The starting design was a 74-residue minibinder that lay with its first helix against a helix of the target, a bacterial OsmC family peroxiredoxin, and its first strand alongside a target strand. All structures and binding outcomes described here were computed, and none was measured.

Target sequence: MATAKVVYQGQLRTQATHLASGNEITTDAPVDNHGKGQAFSPTDLVTSALGSCLMTIMGIKAESLGVDLTGMHAEVTKIMATSPRRIAEIHVSMHMPSTIDATHRQQLEAVALACPVSQSLHPETKQHIQFHYDT

Starting binder sequence: SARRIIEAAVRILIAEQPEFKTLNLSLGELSAKVYGDGRVEVRDESEREAREFERELRPFVRREMARERRRRAQ

In silico complex, binder last:
């Protein structure tokens, strides 16, 4: 069975339906590539997927450690290359609860860096990941 | 430290997929590429710091690969 059905909606928009759940995602081309910027672009989704993967992997580890990640959030920034047009860099600023002790911080960061989205990106795409314990 | 976090991530990835071709790890400005034959490449703002971590990371990777091979042979 396919993971998702993706349908071109016209005007550079697409809709993807996750077949197992029915959940939907809409994309639009970015304003710098003929779009209206009214939804995530495909490369915005890739950028956001890295952030979500880091969080998900840390969430799994945190359950094992008995650590509460309430308040965890991130800003993700996409930097595009030219010739060819591709994602050159993804910067992630991960904001973590300040109450997490030093040993747990190391464990959470290590599993995050091992996340499968991180390992699936093109080797030349720079991943600049920073952790701040400020929430 | 960033070096210790990268080493811990490498250990996790080797344990999960000991027949990897390439691993890519980045934290802040420090990044490392690890090859399945045990070679490593490190980039950092400081070339001196990058070479220093390469000298530390290369034997670390080889020890972890050997440890995992022994574990799976049991």
């Amino acid at each position: 069975m396919a993971t998702a059905k993706v349908v071109y909606q016209g005007q550079l928009r697409t809709q993807a339906t996750h077949l197992a759940s029915g959940n939907e995602i809409t994309t639009d081309a970015p304003v710098d590539n003929h779009g209206k910027g009214q939804a995530f672009s495909p490369t915005d989704l890739v950028t956001s997927a890295l952030g979500s993967c880091l969080m998900t992997i840390m969430g799994i580890k945190a359950e094992s450690l008995g650590v509460d990640l309430t308040g965890m959030h991130a800003e993700v920034t996409k930097i595009m290359a030219t010739s060819p047009r591709r994602i050159a860099e993804i910067h992630v600023s991960m904001h973590m609860p300040s109450t997490i002790d030093a040993t747990h911080r190391q464990q959470l960061e290590a599993v995050a860096l091992a996340c499968p989205v991180s390992q699936s990106l093109h080797p030349e795409t720079k991943q600049h990941i920073q952790f701040h314990y400020d929430t | 430290s960033a070096r210790r976090i990268i080493e811990a991530a490498v250990r996790i990835l080797i344990a999960e997929q000991p027949e990897f071709k390439t691993l890519n790890l980045s934290l802040g400005e420090l990044s490392a590429k690890v090859y399945g034959d045990g070679r490593v490449e490190v980039r950092d703002e400081s070339e001196r710091e990058a070479r220093e971590f390469e000298r530390e990371l290369r034997p670390f990777v080889r020890r972890e690969m050997a440890r995992e091979r022994r574990r799976r042979a049991q």

On the binder helix, Ile5 rested against target Gln106, Glu109, Ala110 and Leu113, Ala9 against Ala110, Ile12 against Ala110, Val111 and Ala114, and Leu13 against Ala114 and Gln119. On the binder strand, Asn24 made a backbone hydrogen bond to target Gln119, Ser26 bonded to the backbone of Gln127, and Leu27 met Leu113 and Phe131. In the following loop, Gly28 paired backbone to backbone with target Ile129, while Glu29 formed a salt bridge with Lys126 and a hydrogen bond to His128. Each trial mutated the best binder so far, called the reference, and was compared with it.

Trial 1 changed Ile5 to His, Ala9 to Phe and Asn24 to Gln, and was predicted to be very harmful. The variant could not be placed reliably on the target. Ile5 and Ala9 had both faced target Ala110, so a polar ring and a bulky aromatic group may have kept the helices apart, although neither was tested alone.

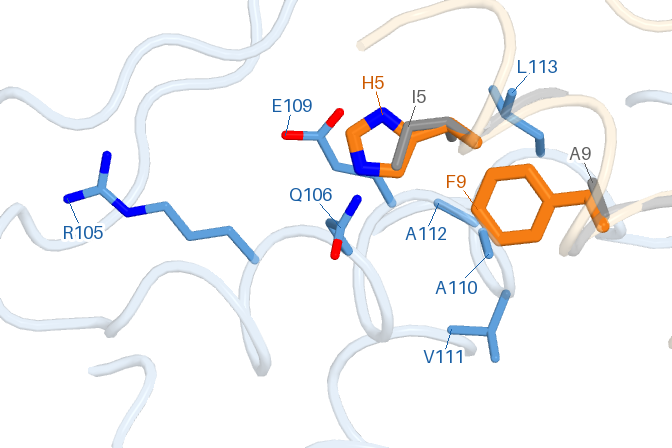
Ala9 to Phe and Ile5 to His are laid onto the earlier pose near target Gln106, Glu109, Ala110 and Leu113, with old side chains gray, new ones orange and target residues blue. Each close-up shows one of several predicted models, with close polar atoms joined by dashes; the text follows the consensus of the predictions, so the two can differ.

In trial 2, Leu25 to Phe, Leu27 to Ile and Gly28 to Arg were together predicted to be harmful. Phe25 reached target Leu113, which leucine had only grazed, Ile27 kept the same partners, and Arg28 added contact with target Gln130. However, binder Ile12 left target Ala114 and Ser26 lost its bond to target Gln127, suggesting that the new side chains shifted the fit elsewhere.

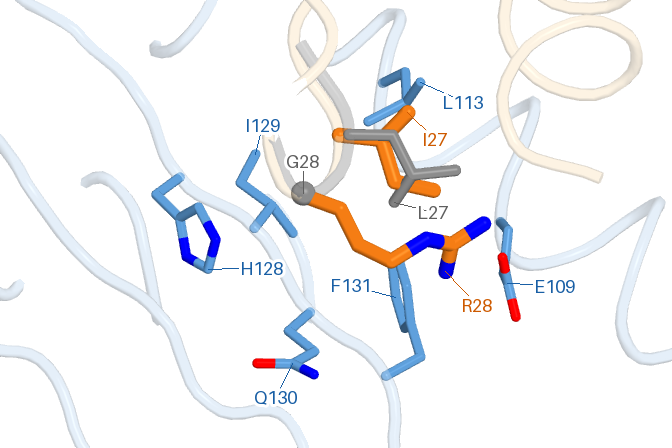
Leu27 to Ile and Gly28 to Arg are shown with target Leu113, Ile129, Gln130 and Phe131.

Trial 3 combined Leu13 to Phe, Leu27 to Ala and Glu29 to Lys, with a severely harmful predicted effect. No dependable bound arrangement emerged. Phenylalanine may have crowded target Ala114, alanine offered little to cover target Leu113 and Phe131, and lysine put a like charge where the salt bridge to target Lys126 had been. Any of these could have contributed.

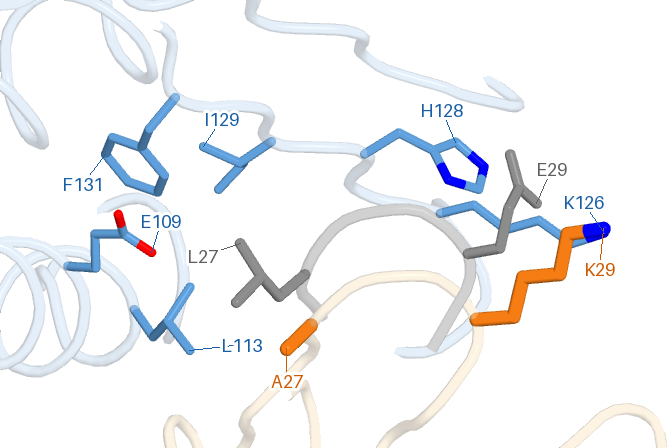
Leu27 to Ala and Glu29 to Lys appear beside target Leu113, Lys126, His128 and Phe131.

Asn24 to Tyr, Leu27 to Phe and Gly28 to Tyr, in trial 4, were predicted to be harmful. The rings added contacts with target Gln127, Glu109 and Gln130, respectively, and Tyr28 hydrogen-bonded to the backbone of target Phe131. Binder Ala9, meanwhile, lost touch with target Ala110. Extra bulk along the strand may have unseated the helix, but the contacts did not clearly explain the result.

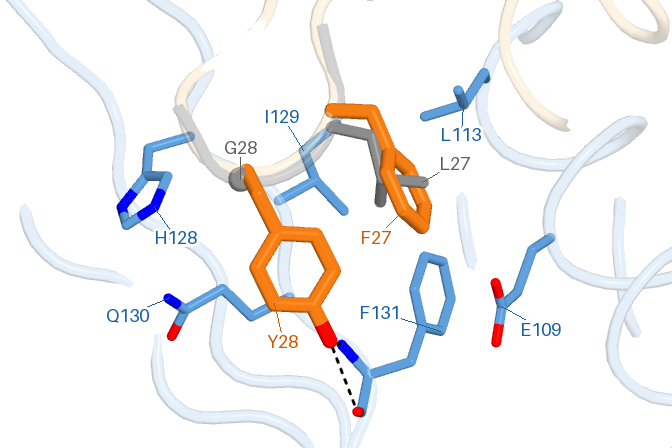
Leu27 to Phe and Gly28 to Tyr are drawn with target Glu109, Leu113, Gln130 and Phe131.

Trial 5 made a single mutation, Leu27 to Val, which was predicted to be harmful. Valine still met target Leu113 but no longer reached Phe131, and binder Ala9 again came away from target Ala110. Since the isoleucine and phenylalanine variants had reached Phe131 and also fared worse, leucine's shape may have mattered as well as its length.

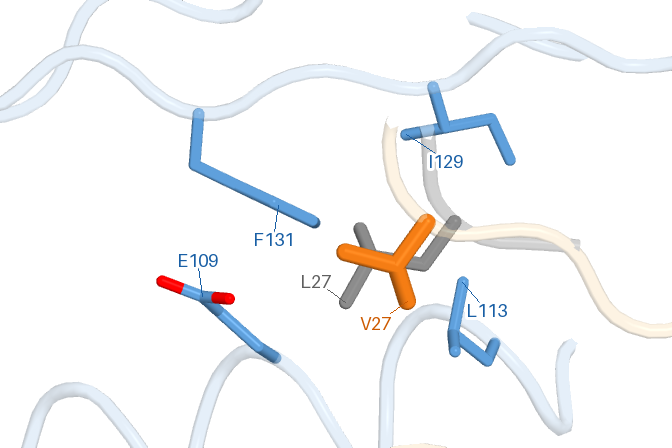
Leu27 to Val is shown among target Glu109, Leu113, Ile129 and Phe131.

Trial 6 introduced Ala8 to Asp, Ser26 to Gly and Glu29 to Asp, a set predicted to be helpful. Where Ala8 had scarcely met the target, Asp8 hydrogen-bonded to target Gln106, whose amide suits a carboxylate partner. Gly26 gave up serine's bond to target Gln127. Asp29 kept the bond to target His128 and exchanged the Lys126 salt bridge for a backbone hydrogen bond, while binder Lys33 gained a salt bridge with target Glu124. The new polar contacts plausibly outweighed the losses, and all three mutations entered the reference.

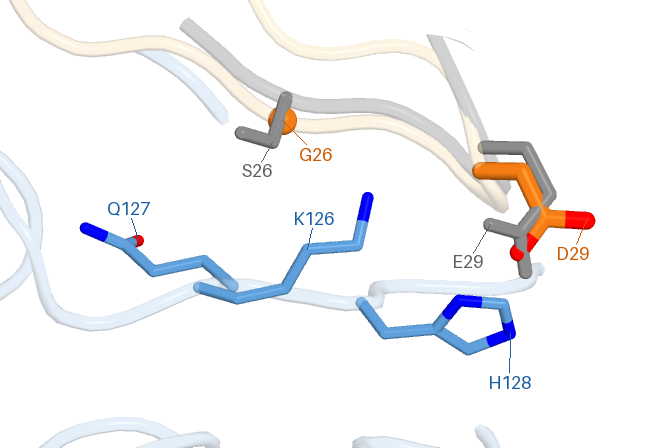
Ser26 to Gly and Glu29 to Asp are shown alongside target Lys126, Gln127 and His128.

Thr22 to Leu, alone in trial 7, was predicted to be helpful. Threonine had made no lasting contact, whereas leucine lay against target Pro123. Binder Asn24 also switched from resting on that proline to hydrogen-bonding with its backbone. A longer nonpolar side chain probably suited the proline ring, extending the interface along this target loop. Leu22 was carried forward.

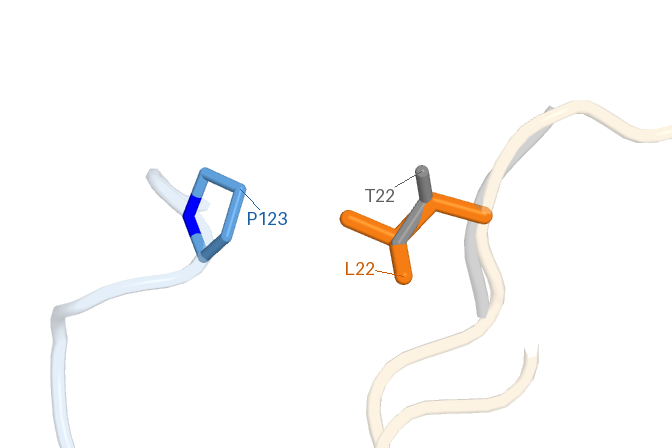
Thr22 to Leu is shown next to target Pro123.

For trial 8, Ile5 to Lys, Ile12 to Leu and Leu13 to Asn were predicted to be strongly harmful. The binder no longer had a well-defined position. All three original residues had lain against the target's helical surface, so adding charge and polarity while reshaping position 12 probably disrupted a largely hydrophobic face.

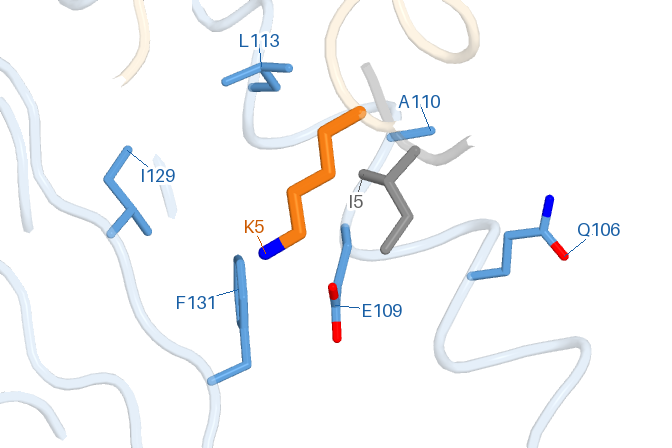
Ile5 to Lys appears with target Gln106, Glu109, Ala110 and Leu113.

Trial 9 changed Glu16 to Gln, Leu23 to Tyr and Gly26 to Ser, and was predicted to be helpful. Ser26 recovered its contact with target Gln127 and the hydrogen bond to that residue's backbone, while positions 16 and 23 still made little or no contact. Binder Lys33 traded its salt bridge for a bond to the backbone of target Pro123, and Leu27 lost contact with target Leu113. The restored serine offered a possible explanation, though its effect was not isolated. This variant became the reference.

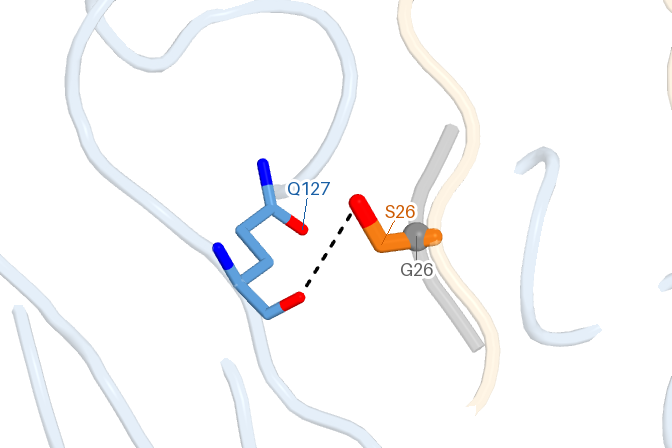
Gly26 to Ser is drawn beside target Gln127.

In trial 10, the predicted effect of Ile6 to Asn, Asp8 to Trp and Leu25 to Tyr was very harmful. No reliable complex was obtained. Tryptophan removed the carboxylate that had bonded to target Gln106, and tyrosine enlarged a residue that by then rested on target Leu113. Ile6 had hardly touched the target, so any effect there may have involved the binder's own fold.

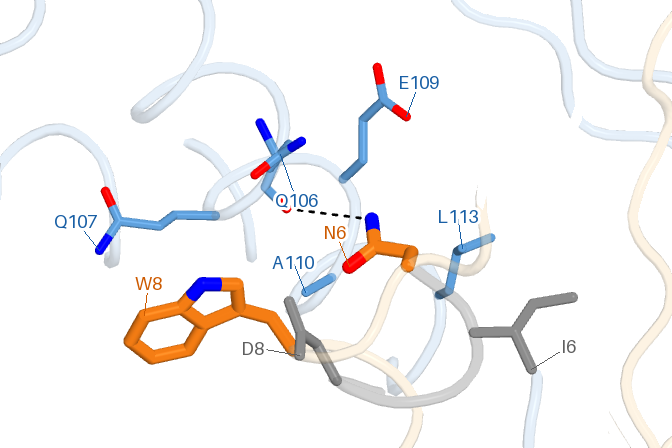
Asp8 to Trp and Ile6 to Asn are shown near target Gln106, Ala110 and Leu113.

Trial 11 tested Ala9 to Ile by itself, and it was predicted to be severely harmful. Alanine had sat against target Ala110, and with isoleucine the binder could not be positioned with confidence. The helices apparently approached too closely here to admit much more than a methyl group, consistent with the phenylalanine variant in trial 1.

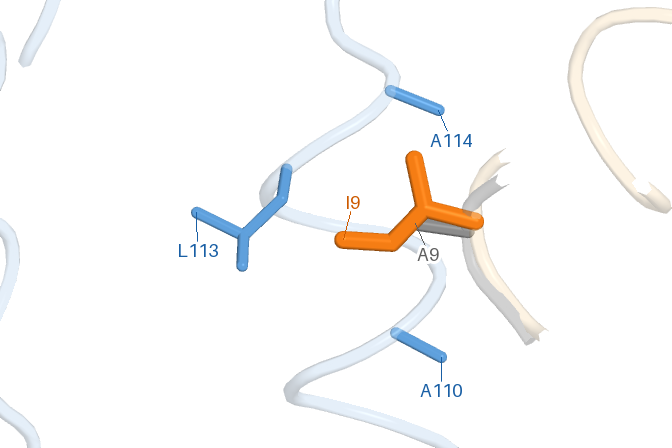
Ala9 to Ile is shown with target Ala110, Leu113 and Ala114.

Ile5 to Thr, Glu19 to Asp and Phe20 to Arg made up trial 12 and were predicted to be harmful. Thr5 retained target Glu109 and Ala110 but lost Leu113, as did binder Leu25, and Lys33 lost its bond to target Pro123. Arg20 gained a bond to the backbone of target Gln119, while position 19 stayed out of steady contact. Poorer coverage of the hydrophobic Leu113 may have outweighed that gain.

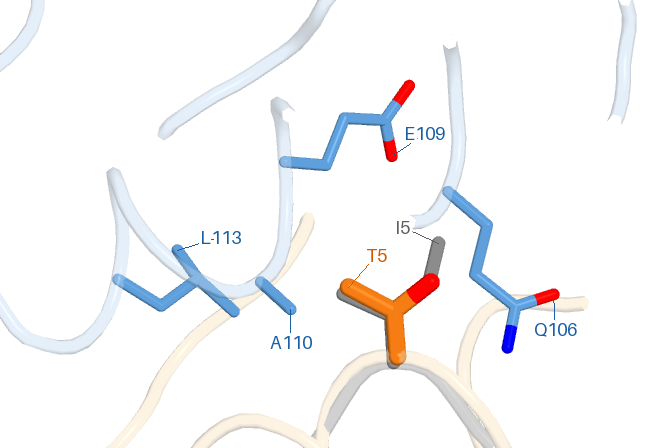
Ile5 to Thr appears among target Gln106, Glu109, Ala110 and Leu113.

Trial 13 combined Ile6 to Leu, Ala9 to Leu and Leu13 to Phe, and was predicted to be highly harmful. The bound orientation became uncertain. Given trial 11, enlarging Ala9 opposite target Ala110 could have been sufficient, though a ring in place of Leu13 may also have fitted poorly against target Ala114 and Gln119.

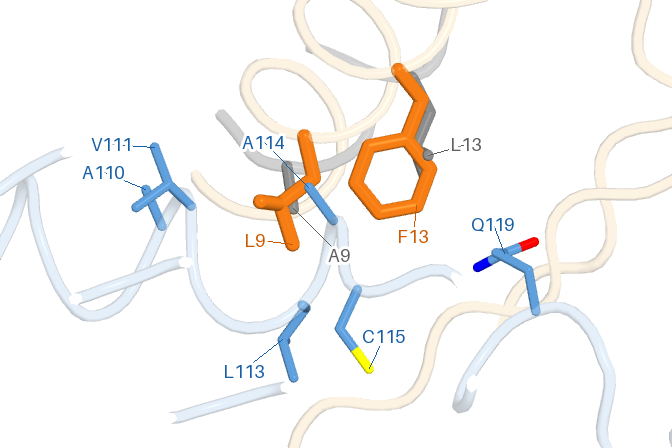
Ala9 to Leu and Leu13 to Phe are drawn with target Ala110, Leu113, Ala114 and Gln119.

With Ile12 to Thr, Leu22 to Ile and Lys33 to His, trial 14 was predicted to be very harmful. Ile22 and His33 both preserved their predecessors' contacts with target Pro123. Thr12, however, only brushed target Ala114, where isoleucine had covered Ala110, Val111 and Ala114. Uncovering this nonpolar patch was a likely cause, although the mutations were not separated.

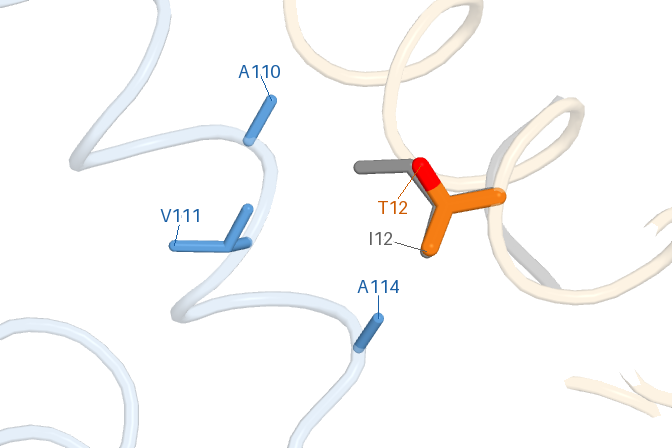
Ile12 to Thr is shown beside target Ala110, Val111 and Ala114.

Trial 15 changed Ile5 to Val, Gln16 to Glu and Ser46 to Asp, which was predicted to be harmless, leaving the design essentially level with the reference. Val5 kept target Glu109, Ala110 and Leu113 and also touched Gln106, while positions 16 and 46 made no steady contact before or after. Valine resembles threonine in size, so the contrast with trial 12 suggested that nonpolar character mattered at position 5. The reference was retained.

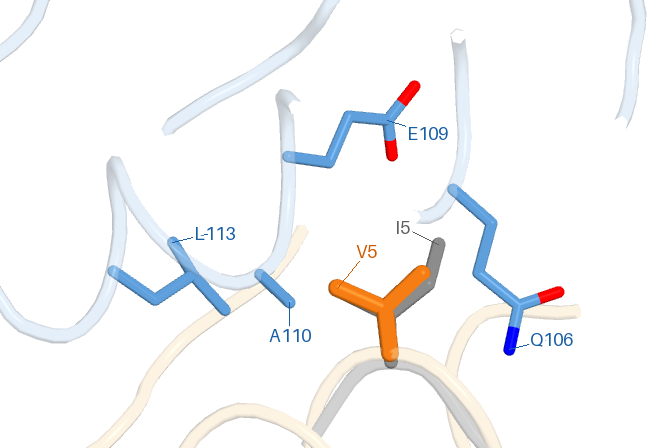
Ile5 to Val is shown with target Gln106, Glu109, Ala110 and Leu113.

In trial 16, Asp8 to Asn, Leu22 to Val and Asn24 to Ser were predicted to be strongly harmful. Asn8 lacked the hydrogen bond to target Gln106, and Val22 scarcely reached target Pro123. Ser24 kept the backbone bond to target Gln119 but lost the bond to Pro123. Contacts gained in trials 6 and 7 thus disappeared together, which may explain the size of the effect.

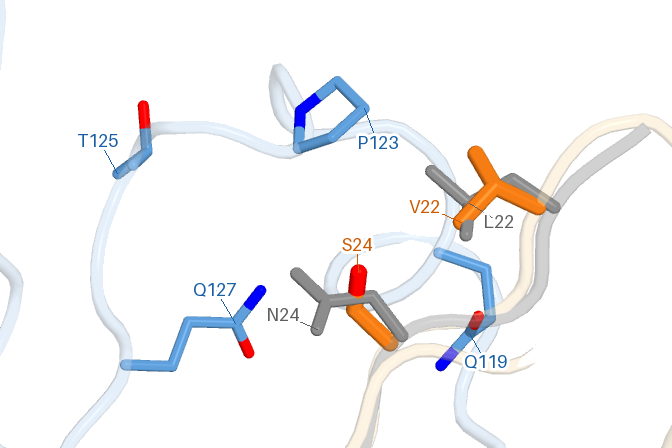
Asn24 to Ser and Leu22 to Val appear near target Gln119, Pro123, Thr125 and Gln127.

The best design overall came from trial 9. It differed from the start by Ala8 to Asp, Glu16 to Gln, Thr22 to Leu, Leu23 to Tyr and Glu29 to Asp. Together these mutations were predicted to be very helpful, and the interface was modelled with confidence.

Final binder sequence: SARRIIEDAVRILIAQQPEFKLYNLSLGDLSAKVYGDGRVEVRDESEREAREFERELRPFVRREMARERRRRAQ

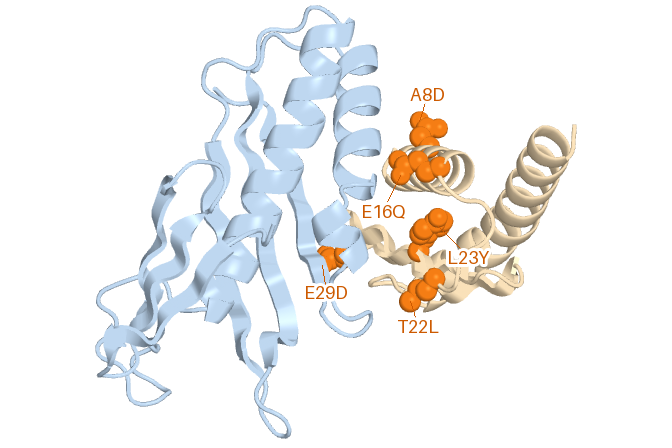
The final complex is shown with the target pale blue, the binder pale orange and side chains that differ from the start as orange spheres.

Against this target, the predictions favored a close-fitting nonpolar helix face over target Ala110, Val111, Leu113 and Ala114. On the binder, that meant isoleucine or valine at position 5, a small alanine at 9, isoleucine at 12 and leucine at 13, with Asp8 at the edge bonding to target Gln106. Along the strand and loop, they favored leucines at 22, 25 and 27 against target Pro123, Leu113 and Phe131, respectively, supported by hydrogen bonds from Asn24, Ser26, the Gly28 backbone and Asp29, and from Lys33 on the next strand. The evidence was most direct for Ala9, Leu22 and Leu27, whose positions were mutated singly, while the other preferences were inferred from combinations. The predictions disfavored bulk at position 9, polar residues on the nonpolar helix face and replacement of Leu27, and they did not reward larger side chains at positions 24, 25 and 28 that added contacts while the helix lost its own.